The surface this antibody Fv covers, on a STAS/SEC14 domain-containing protein from Hymenobacteraceae, is mostly helical, with acidic side chains set among leucines and aromatic rings. All structures and binding outcomes here come from computation, not experiment.

Target: MIERDLLESQLQLTYRKDLDVLFLRWFKVPDSEGLRQGYMKALELAEEVGGSYWMFDLRSRGKVSEQDETWLLEEYFPMVEERLGQQNYFANLVMPSHYNYIEDSFGFEYLINLGKLTQLAVFTSEQEAVAWLLKSRADR

Starting design: VH: EVQLVQSGAEVKKPGSSVKVSCKASGYTGKFYFIHWVRQAPGQGLEWIGEILPFNDNTNYNQKFKDRATLTVDKSTSTAYMELSSLRSEDTAVYYCARAVGNIFGPRGLGIWGQGTLVTVSS VL: DIQMTQSPSSVSASVGDRVTITCKASQGIRNNLAWYQQKPGKSPKLLIYAGNNLQSGVPSRFSDSGSGTDFTLTISSLQPEDFATYFCQQKRNRLLTFGGGTKVEIK

This is the structural model for those sequences.
Amino acid sequence: MIERDLLESQLQLTYRKDLDVLFLRWFKVPDSEGLRQGYMKALELAEEVGGSYWMFDLRSRGKVSEQDETWLLEEYFPMVEERLGQQNYFANLVMPSHYNYIEDSFGFEYLINLGKLTQLAVFTSEQEAVAWLLKSRADR
Amino acid sequence: EVQLVQSGAEVKKPGSSVKVSCKASGYTGKFYFIHWVRQAPGQGLEWIGEILPFNDNTNYNQKFKDRATLTVDKSTSTAYMELSSLRSEDTAVYYCARAVGNIFGPRGLGIWGQGTLVTVSS
Amino acid sequence: DIQMTQSPSSVSASVGDRVTITCKASQGIRNNLAWYQQKPGKSPKLLIYAGNNLQSGVPSRFSDSGSGTDFTLTISSLQPEDFATYFCQQKRNRLLTFGGGTKVEIK
């Protein structure tokens, strides 16, 4: 297991070798610089371990700015796709209110096809999020 | 600052088609839905559909899905709404609008074009 | 499809009056409601979205309440610039529906 505490990003990175899952867990909302640095450090770790299965624990991250969400969608995820060059699975663990908000806006089928090498899914249960990642690997 | 500027008014005969353009001036994130809404004279607002520029994902009001086509030209930041088989009942002001937030953000329609009057008459 | 029933269709009011407009959804929509103001010859203007989020520049006399199926827009003290038509709007399951509108007229 590899574990990195990124205090300026309010983020703990954990790679569990037994699961082959990269966990990103926020303690609270970081500022924009800390947020982006945390995501970039996660990509560096994913490159180091050859990871393709990501669990984002967003329950304590809080709201991020529209500019930071835009950066994630338009720059970060394409960068992950380009630099890893393989199919990636991102399980997003959110509070129930955020789950309902996303479901009501777009549904979840749309997110599965967000990019060529990028699949996103949303959960309110960590057990279900991890199970989805393990099943995605088994079905590959 | 994002502004949506629509093409000019059109007069059409029944049975023809119309294509209304909606050009964004300023940043138009490809992850913001563009909506089309119409308003017949003296009537309320009627949603036609939405498109996500990122992947051309579309969704239509069932009333229009056989006659309406939404497209985006990302290189020119221009959205299009084409309505075919026009009838006199299609006489309306047609609006484009952008959502306040991206696909994960607030869903209200915060930025509106000026509207395009389409008149369908014999 | 979710039907939005807006009432009243019109209301006559004086400056300073408290005005309420209701929207009823045929199914639960949680807090997925938005309110718009439209003046003659103008594009609609977003007032409130997603459960009492006031759009920037909208006066604090505008508020909404409700959740689920029953929602109310309140103008606490009507001003001359508030004479307009008001629309509610829901979006759920990727389908967007407007209410029929409420015209607020000078008495």

Numbering runs sequentially along each chain.

Trial 1: What does heavy-chain Gly105→Ser + light-chain Asn32→Arg do? The glycine's backbone hydrogen-bonds to target Tyr101, the asparagine to target Asp104.

Result: The design ranks higher, and both changes carry forward. Neither new residue makes much contact, but heavy-chain Tyr32, Ile103 and Phe104 pick up target Thr70, Leu111 and His98, respectively, so the benefit may be indirect.

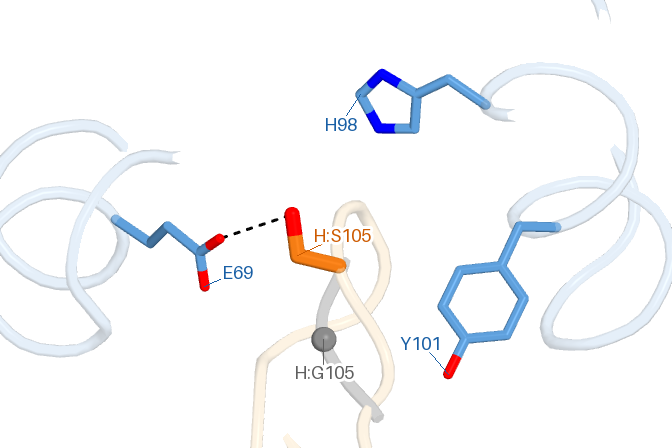
Heavy-chain Gly105→Ser near target Glu69, His98 and Tyr101, with the old residue gray, the new orange and the target blue. Throughout, dashed lines are the polar contacts of just the one model drawn; a bond that most other predictions lack is treated as absent in the text.

Trial 2: What about heavy-chain Asn102→Lys + heavy-chain Phe104→His + light-chain Arg94→Thr? On the target, the asparagine touches Leu73, the phenylalanine a leucine cluster, and the arginine Asp104 and Phe106.

Result: It ranks far below the best design so far, with no reliable pose. Putting polar histidine among leucines is one plausible cause.

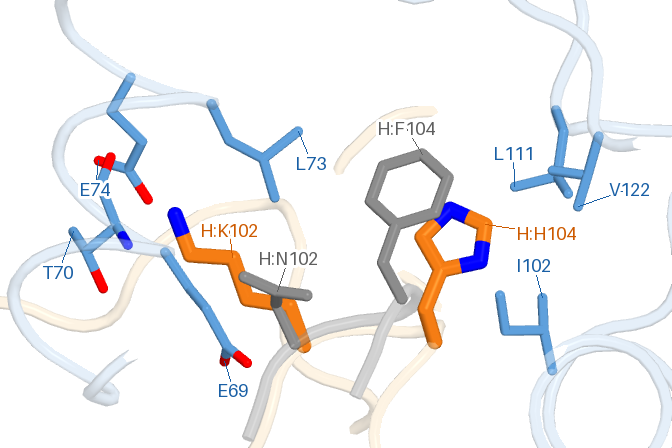
Heavy-chain Phe104→His + Asn102→Lys, overlaid on the earlier pose, near target Leu73, Ile102 and Leu111.

Trial 3: How does light-chain Asn31→Trp + Lys91→His fare? The asparagine touches target Tyr101 and hydrogen-bonds to target Asp104; the lysine hydrogen-bonds to the backbone of target Ser105.

Result: It is a much poorer predicted binder. Tryptophan still meets the tyrosine, but both hydrogen bonds disappear, which probably matters.

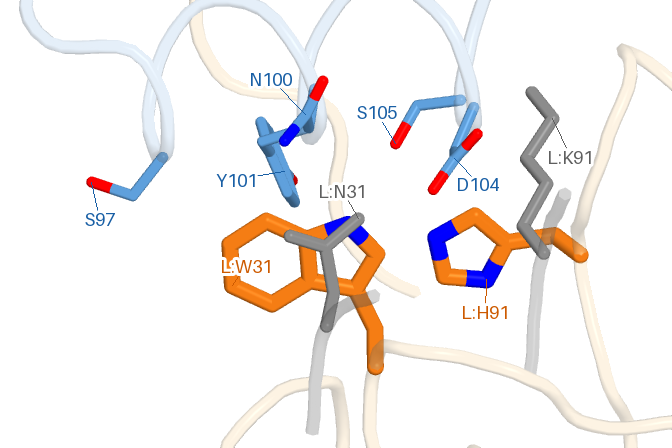
Light-chain Asn31→Trp + Lys91→His beside target Tyr101, Asp104 and Ser105.

Trial 4: What follows from heavy-chain Asn57→Met + heavy-chain Gly101→Tyr + light-chain Arg30→Tyr? On the target, the asparagine hydrogen-bonds to Tyr110, the glycine grazes Glu66, and the arginine forms salt bridges with Glu103 and Asp104.

Result: The variant ranks lower. Methionine rests on target Tyr110 and the new heavy-chain tyrosine on target Phe106, apparently too little to repay the lost polar contacts.

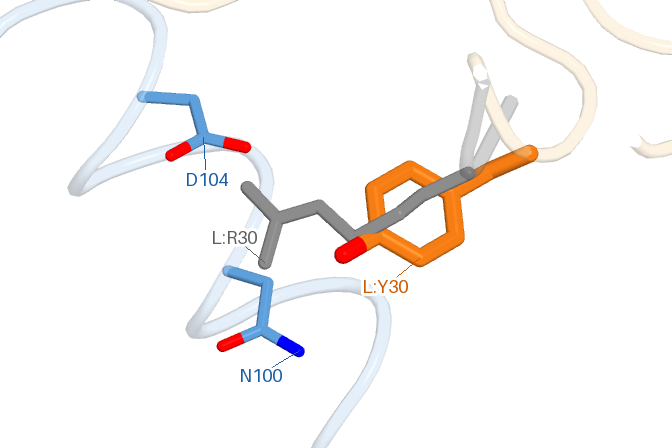
Light-chain Arg30→Tyr near target Asn100 and Asp104, with the old binder overlaid on the new pose.

Trial 5: And heavy-chain Tyr27→Trp + heavy-chain Phe31→Met + light-chain Asn53→Met? The tyrosine hydrogen-bonds to target Glu74, the phenylalanine covers target Leu73 and Glu74, and the asparagine hydrogen-bonds to target Lys63.

Result: It comes out far behind in the prediction, without a dependable pose. The original rings may help seat the heavy chain.

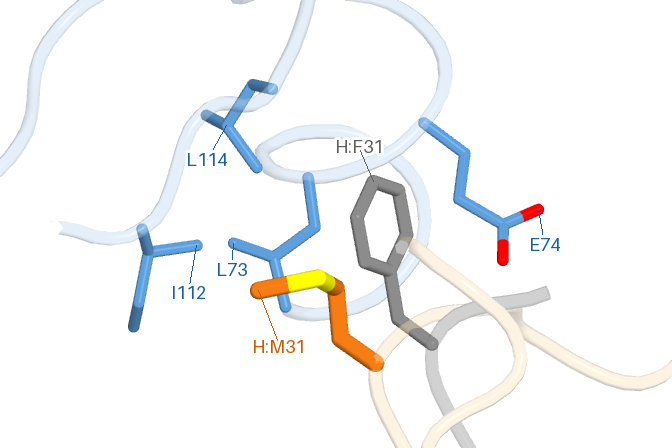
Heavy-chain Phe31→Met near target Leu73, Glu74 and Leu114.

Trial 6: What happens with heavy-chain Asn102→Val + light-chain Lys91→Arg? The asparagine lies against target Leu73, and the lysine bonds to the backbone of target Ser105.

Result: The ranking is about level, and neither change is kept. Valine touches target Glu69 and Leu73. Arginine preserves the backbone bond, suggesting that another long, positive donor can serve here.

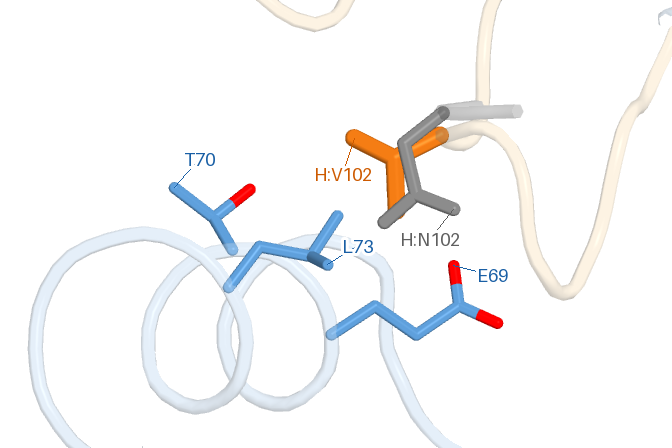
Heavy-chain Asn102→Val beside target Glu69, Thr70 and Leu73.

Trial 7: Where does heavy-chain Phe31→Lys + Asn102→Gln land? Both original residues touch target Leu73.

Result: It ranks far lower, and its placement is uncertain. A charged lysine is probably a poor substitute for a ring lying on leucine.

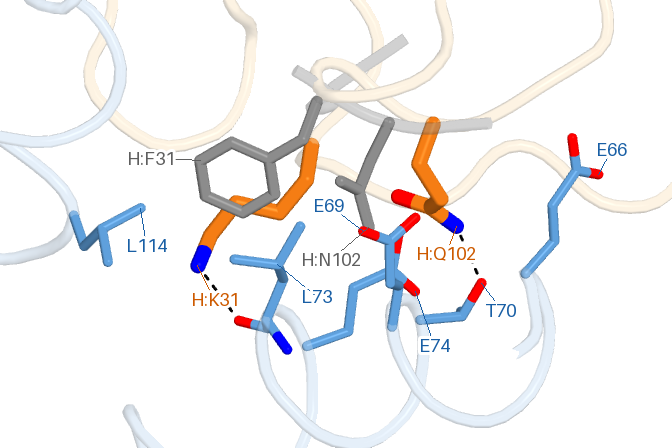
Heavy-chain Phe31→Lys + Asn102→Gln near target Glu69, Leu73 and Glu74.

Trial 8: How about heavy-chain Tyr27→Phe + Phe31→Met + Asn102→His? Together the originals cover target Thr70, Leu73 and Glu74, with the tyrosine hydrogen-bonding to that glutamate.

Result: Predicted binding is much poorer. All three replacements still reach the helix, but phenylalanine lacks the hydroxyl and loses the tyrosine's bond. That may contribute, though methionine adds a backbone bond to the same glutamate.

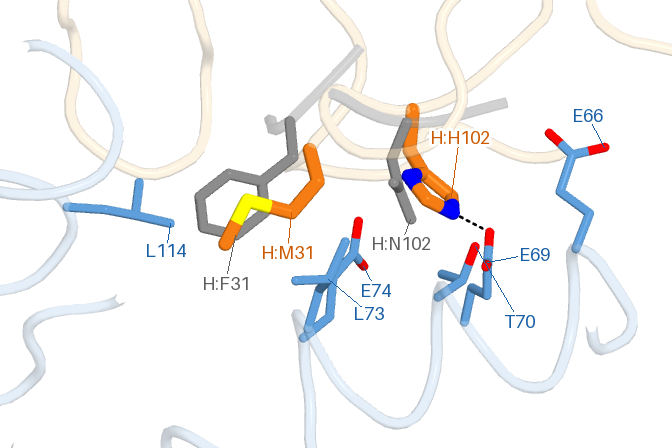
Heavy-chain Phe31→Met + Asn102→His near target Glu69, Leu73 and Glu74.

Trial 9: What does heavy-chain Asn102→Pro + Arg107→Asn do? The asparagine touches target Leu73, while the arginine only brushes target Val64, Glu66 and Tyr101.

Result: It comes out far ahead in the prediction and becomes the best design so far. Proline rests on target Glu69, the new asparagine hydrogen-bonds to target Ser105, and heavy-chain Phe104 gains a backbone bond to target Glu69. Proline may steady the loop, but either change could be responsible.

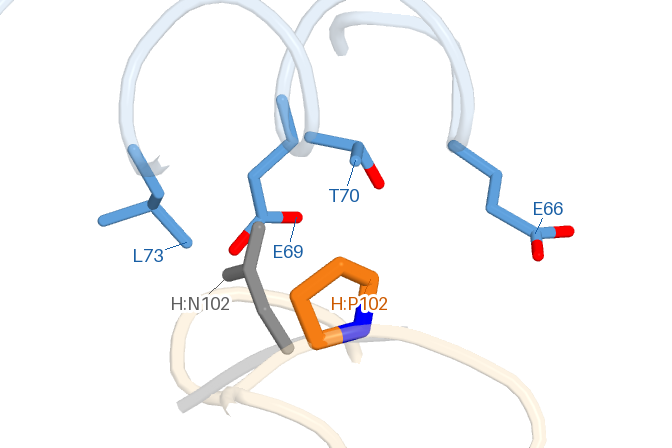
Heavy-chain Asn102→Pro beside target Glu66, Glu69 and Leu73.

Trial 10: What about light-chain Asn31→Asp + Lys91→Ala? These hydrogen-bond to target Asp104 and Ser105, respectively.

Result: The design ranks lower. Both bonds vanish: alanine is too short, and aspartate is probably repelled by the acidic patch.

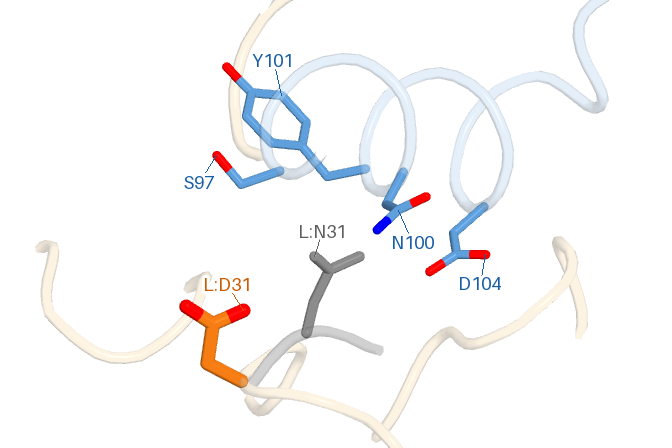
Light-chain Asn31→Asp near target Tyr101 and Asp104.

Trial 11: How does light-chain Lys91→Tyr + Asn93→Tyr compare? The lysine holds the backbone of target Ser105, and the asparagine grazes target Asp104.

Result: It is a far poorer predicted binder. The pose shifts, the lysine's bond goes, and both rings make only glancing contact, perhaps being too bulky to settle in.

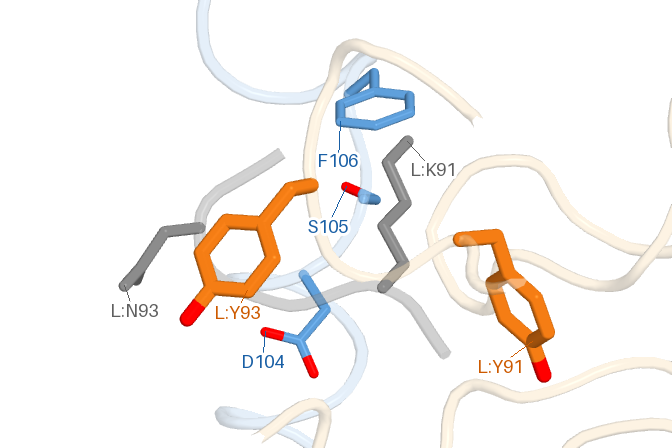
Light-chain Lys91→Tyr + Asn93→Tyr beside target Asp104, Ser105 and Phe106.

Trial 12: What comes of heavy-chain Asn57→Ile + heavy-chain Val100→Lys + light-chain Arg92→Ser? On the target, the asparagine skims Tyr110, the valine skims Glu66, and the arginine lies against Asp104.

Result: It ranks higher, and all three changes stay. Isoleucine settles against target Phe106 and Tyr110, lysine forms a salt bridge with target Glu66, and serine makes little contact. The hydrophobic fit and charge pairing plausibly outweigh the losses, which include heavy-chain Tyr32's bond to that glutamate.

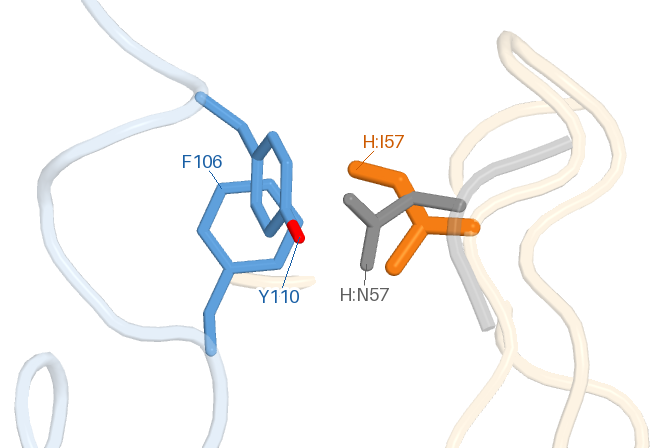
Heavy-chain Asn57→Ile beside target Phe106 and Tyr110.

Trial 13: And heavy-chain Asn55→Asp + Gly101→Asn? The originals scarcely reach target Tyr110 and Glu66, respectively.

Result: The variant falls far behind in the prediction. It adopts a different pose, with aspartate near target Lys116 and the new asparagine bonded to target Glu69. These contacts alone do not explain the drop.

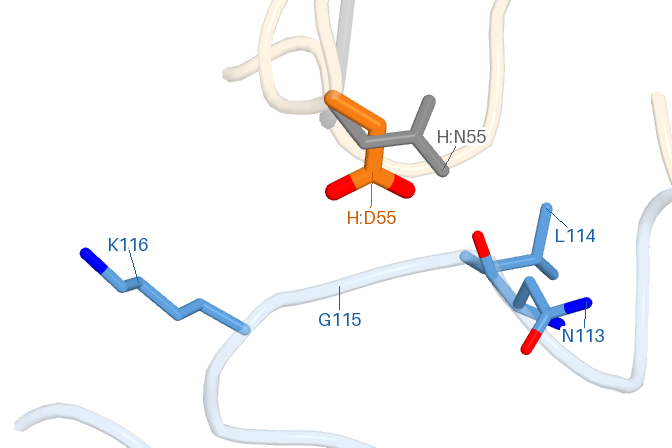
Heavy-chain Asn55→Asp near target Leu114, Gly115 and Lys116, with the old binder overlaid on the new pose.

Trial 14: Where does heavy-chain Pro102→Ile + light-chain Lys91→Leu + light-chain Ser92→Arg land? On the target, the proline touches Glu66 and Glu69, the lysine bonds to Ser105, and the serine grazes Asp104.

Result: It ranks far lower, even though isoleucine meets target Glu69 and Leu73 and arginine forms a salt bridge with target Asp104. Losing the lysine's bond or the proline's rigidity may cost more.

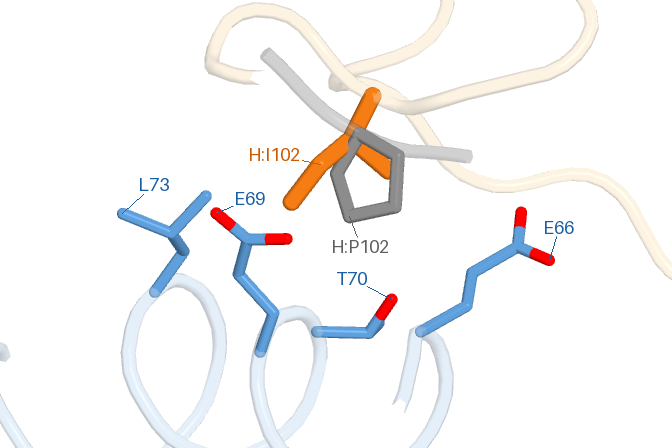
Heavy-chain Pro102→Ile beside target Glu66, Glu69 and Leu73.

Trial 15: What does heavy-chain Ser105→Gly + light-chain Lys91→Ala do? The serine hydrogen-bonds to target Glu69 and Tyr101, the lysine to the target's own Ser105.

Result: This is a much poorer predicted binder. Those bonds disappear and the pose shifts, suggesting that they help position the loops.

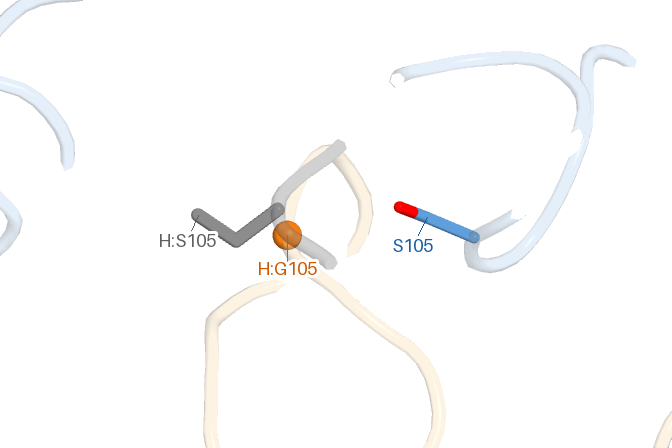
Heavy-chain Ser105→Gly near target Ser105, with the old binder overlaid on the new pose.

Trial 16: How does heavy-chain Ile103→Tyr + light-chain Ser92→Asn fare? The isoleucine sits on target Phe106, and the serine brushes target Asp104.

Result: The prediction puts it far behind. Asparagine adds little. Tyrosine keeps the contact with target Phe106, but heavy-chain Leu52 and Ile57 lose theirs, so the larger ring may crowd them out.

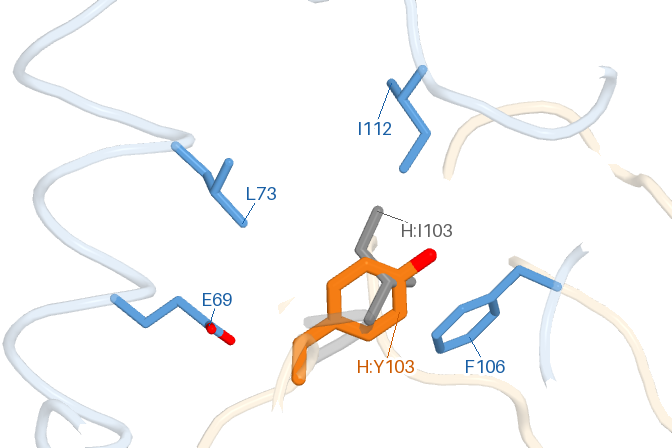
Heavy-chain Ile103→Tyr near target Glu69, Leu73 and Phe106.

Trial 17: What about heavy-chain Lys100→His + Gly101→Tyr? The lysine forms a salt bridge with target Glu66, which the glycine only grazes.

Result: It ranks about the same and is not adopted. Histidine loses the bridge, but tyrosine lies against target Lys63 and Glu66 while heavy-chain Arg98 pairs with that glutamate, probably compensating.

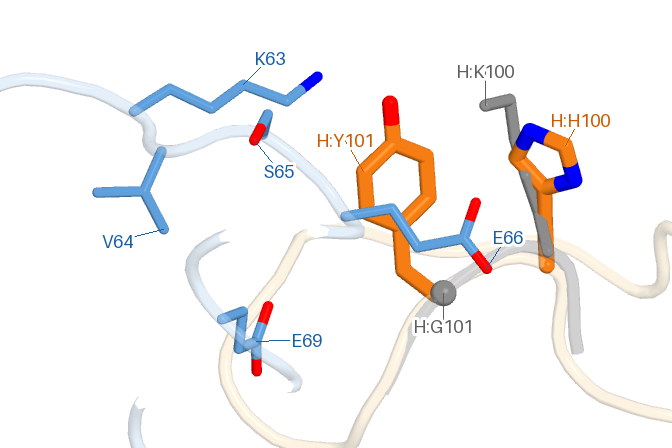
Heavy-chain Lys100→His + Gly101→Tyr near target Lys63, Glu66 and Glu69.

The overall best is the design from trial 12, which also carries the changes of trials 1 and 9. It ranks far above the start, with a confidently predicted interface.

Final design: VH: EVQLVQSGAEVKKPGSSVKVSCKASGYTGKFYFIHWVRQAPGQGLEWIGEILPFNDITNYNQKFKDRATLTVDKSTSTAYMELSSLRSEDTAVYYCARAKGPIFSPNGLGIWGQGTLVTVSS VL: DIQMTQSPSSVSASVGDRVTITCKASQGIRNRLAWYQQKPGKSPKLLIYAGNNLQSGVPSRFSDSGSGTDFTLTISSLQPEDFATYFCQQKSNRLLTFGGGTKVEIK

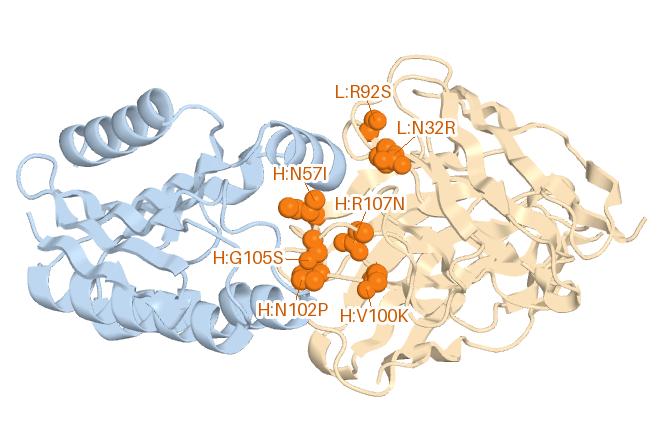
The final complex, with the target pale blue, the binder pale orange and side chains that differ from the start as orange spheres.

So what does this target want? Because changes came in groups, each position's role is an inference. The predictions favor hydrophobic cover from the heavy chain: Phe31 and Phe104 over target Leu73, and aliphatic Leu52, Ile57 and Ile103 around target Phe106. They also favor Pro102 together with Asn107 in the heavy chain's third binding loop.

For the acidic patches, they favor hydrogen-bond donors and positive charges. Heavy-chain Tyr27 serves target Glu74, heavy-chain Ser105 serves target Glu69, and heavy-chain Lys100 or a nearby arginine pairs with target Glu66. Light-chain Arg30 and Asn31 meet target Asp104, while light-chain position 91 calls for lysine or arginine to reach the backbone of target Ser105.

The predictions disfavor giving up that backbone bond, placing an acid beside target Asp104, replacing the phenylalanines over target Leu73, and crowding the pocket around target Phe106.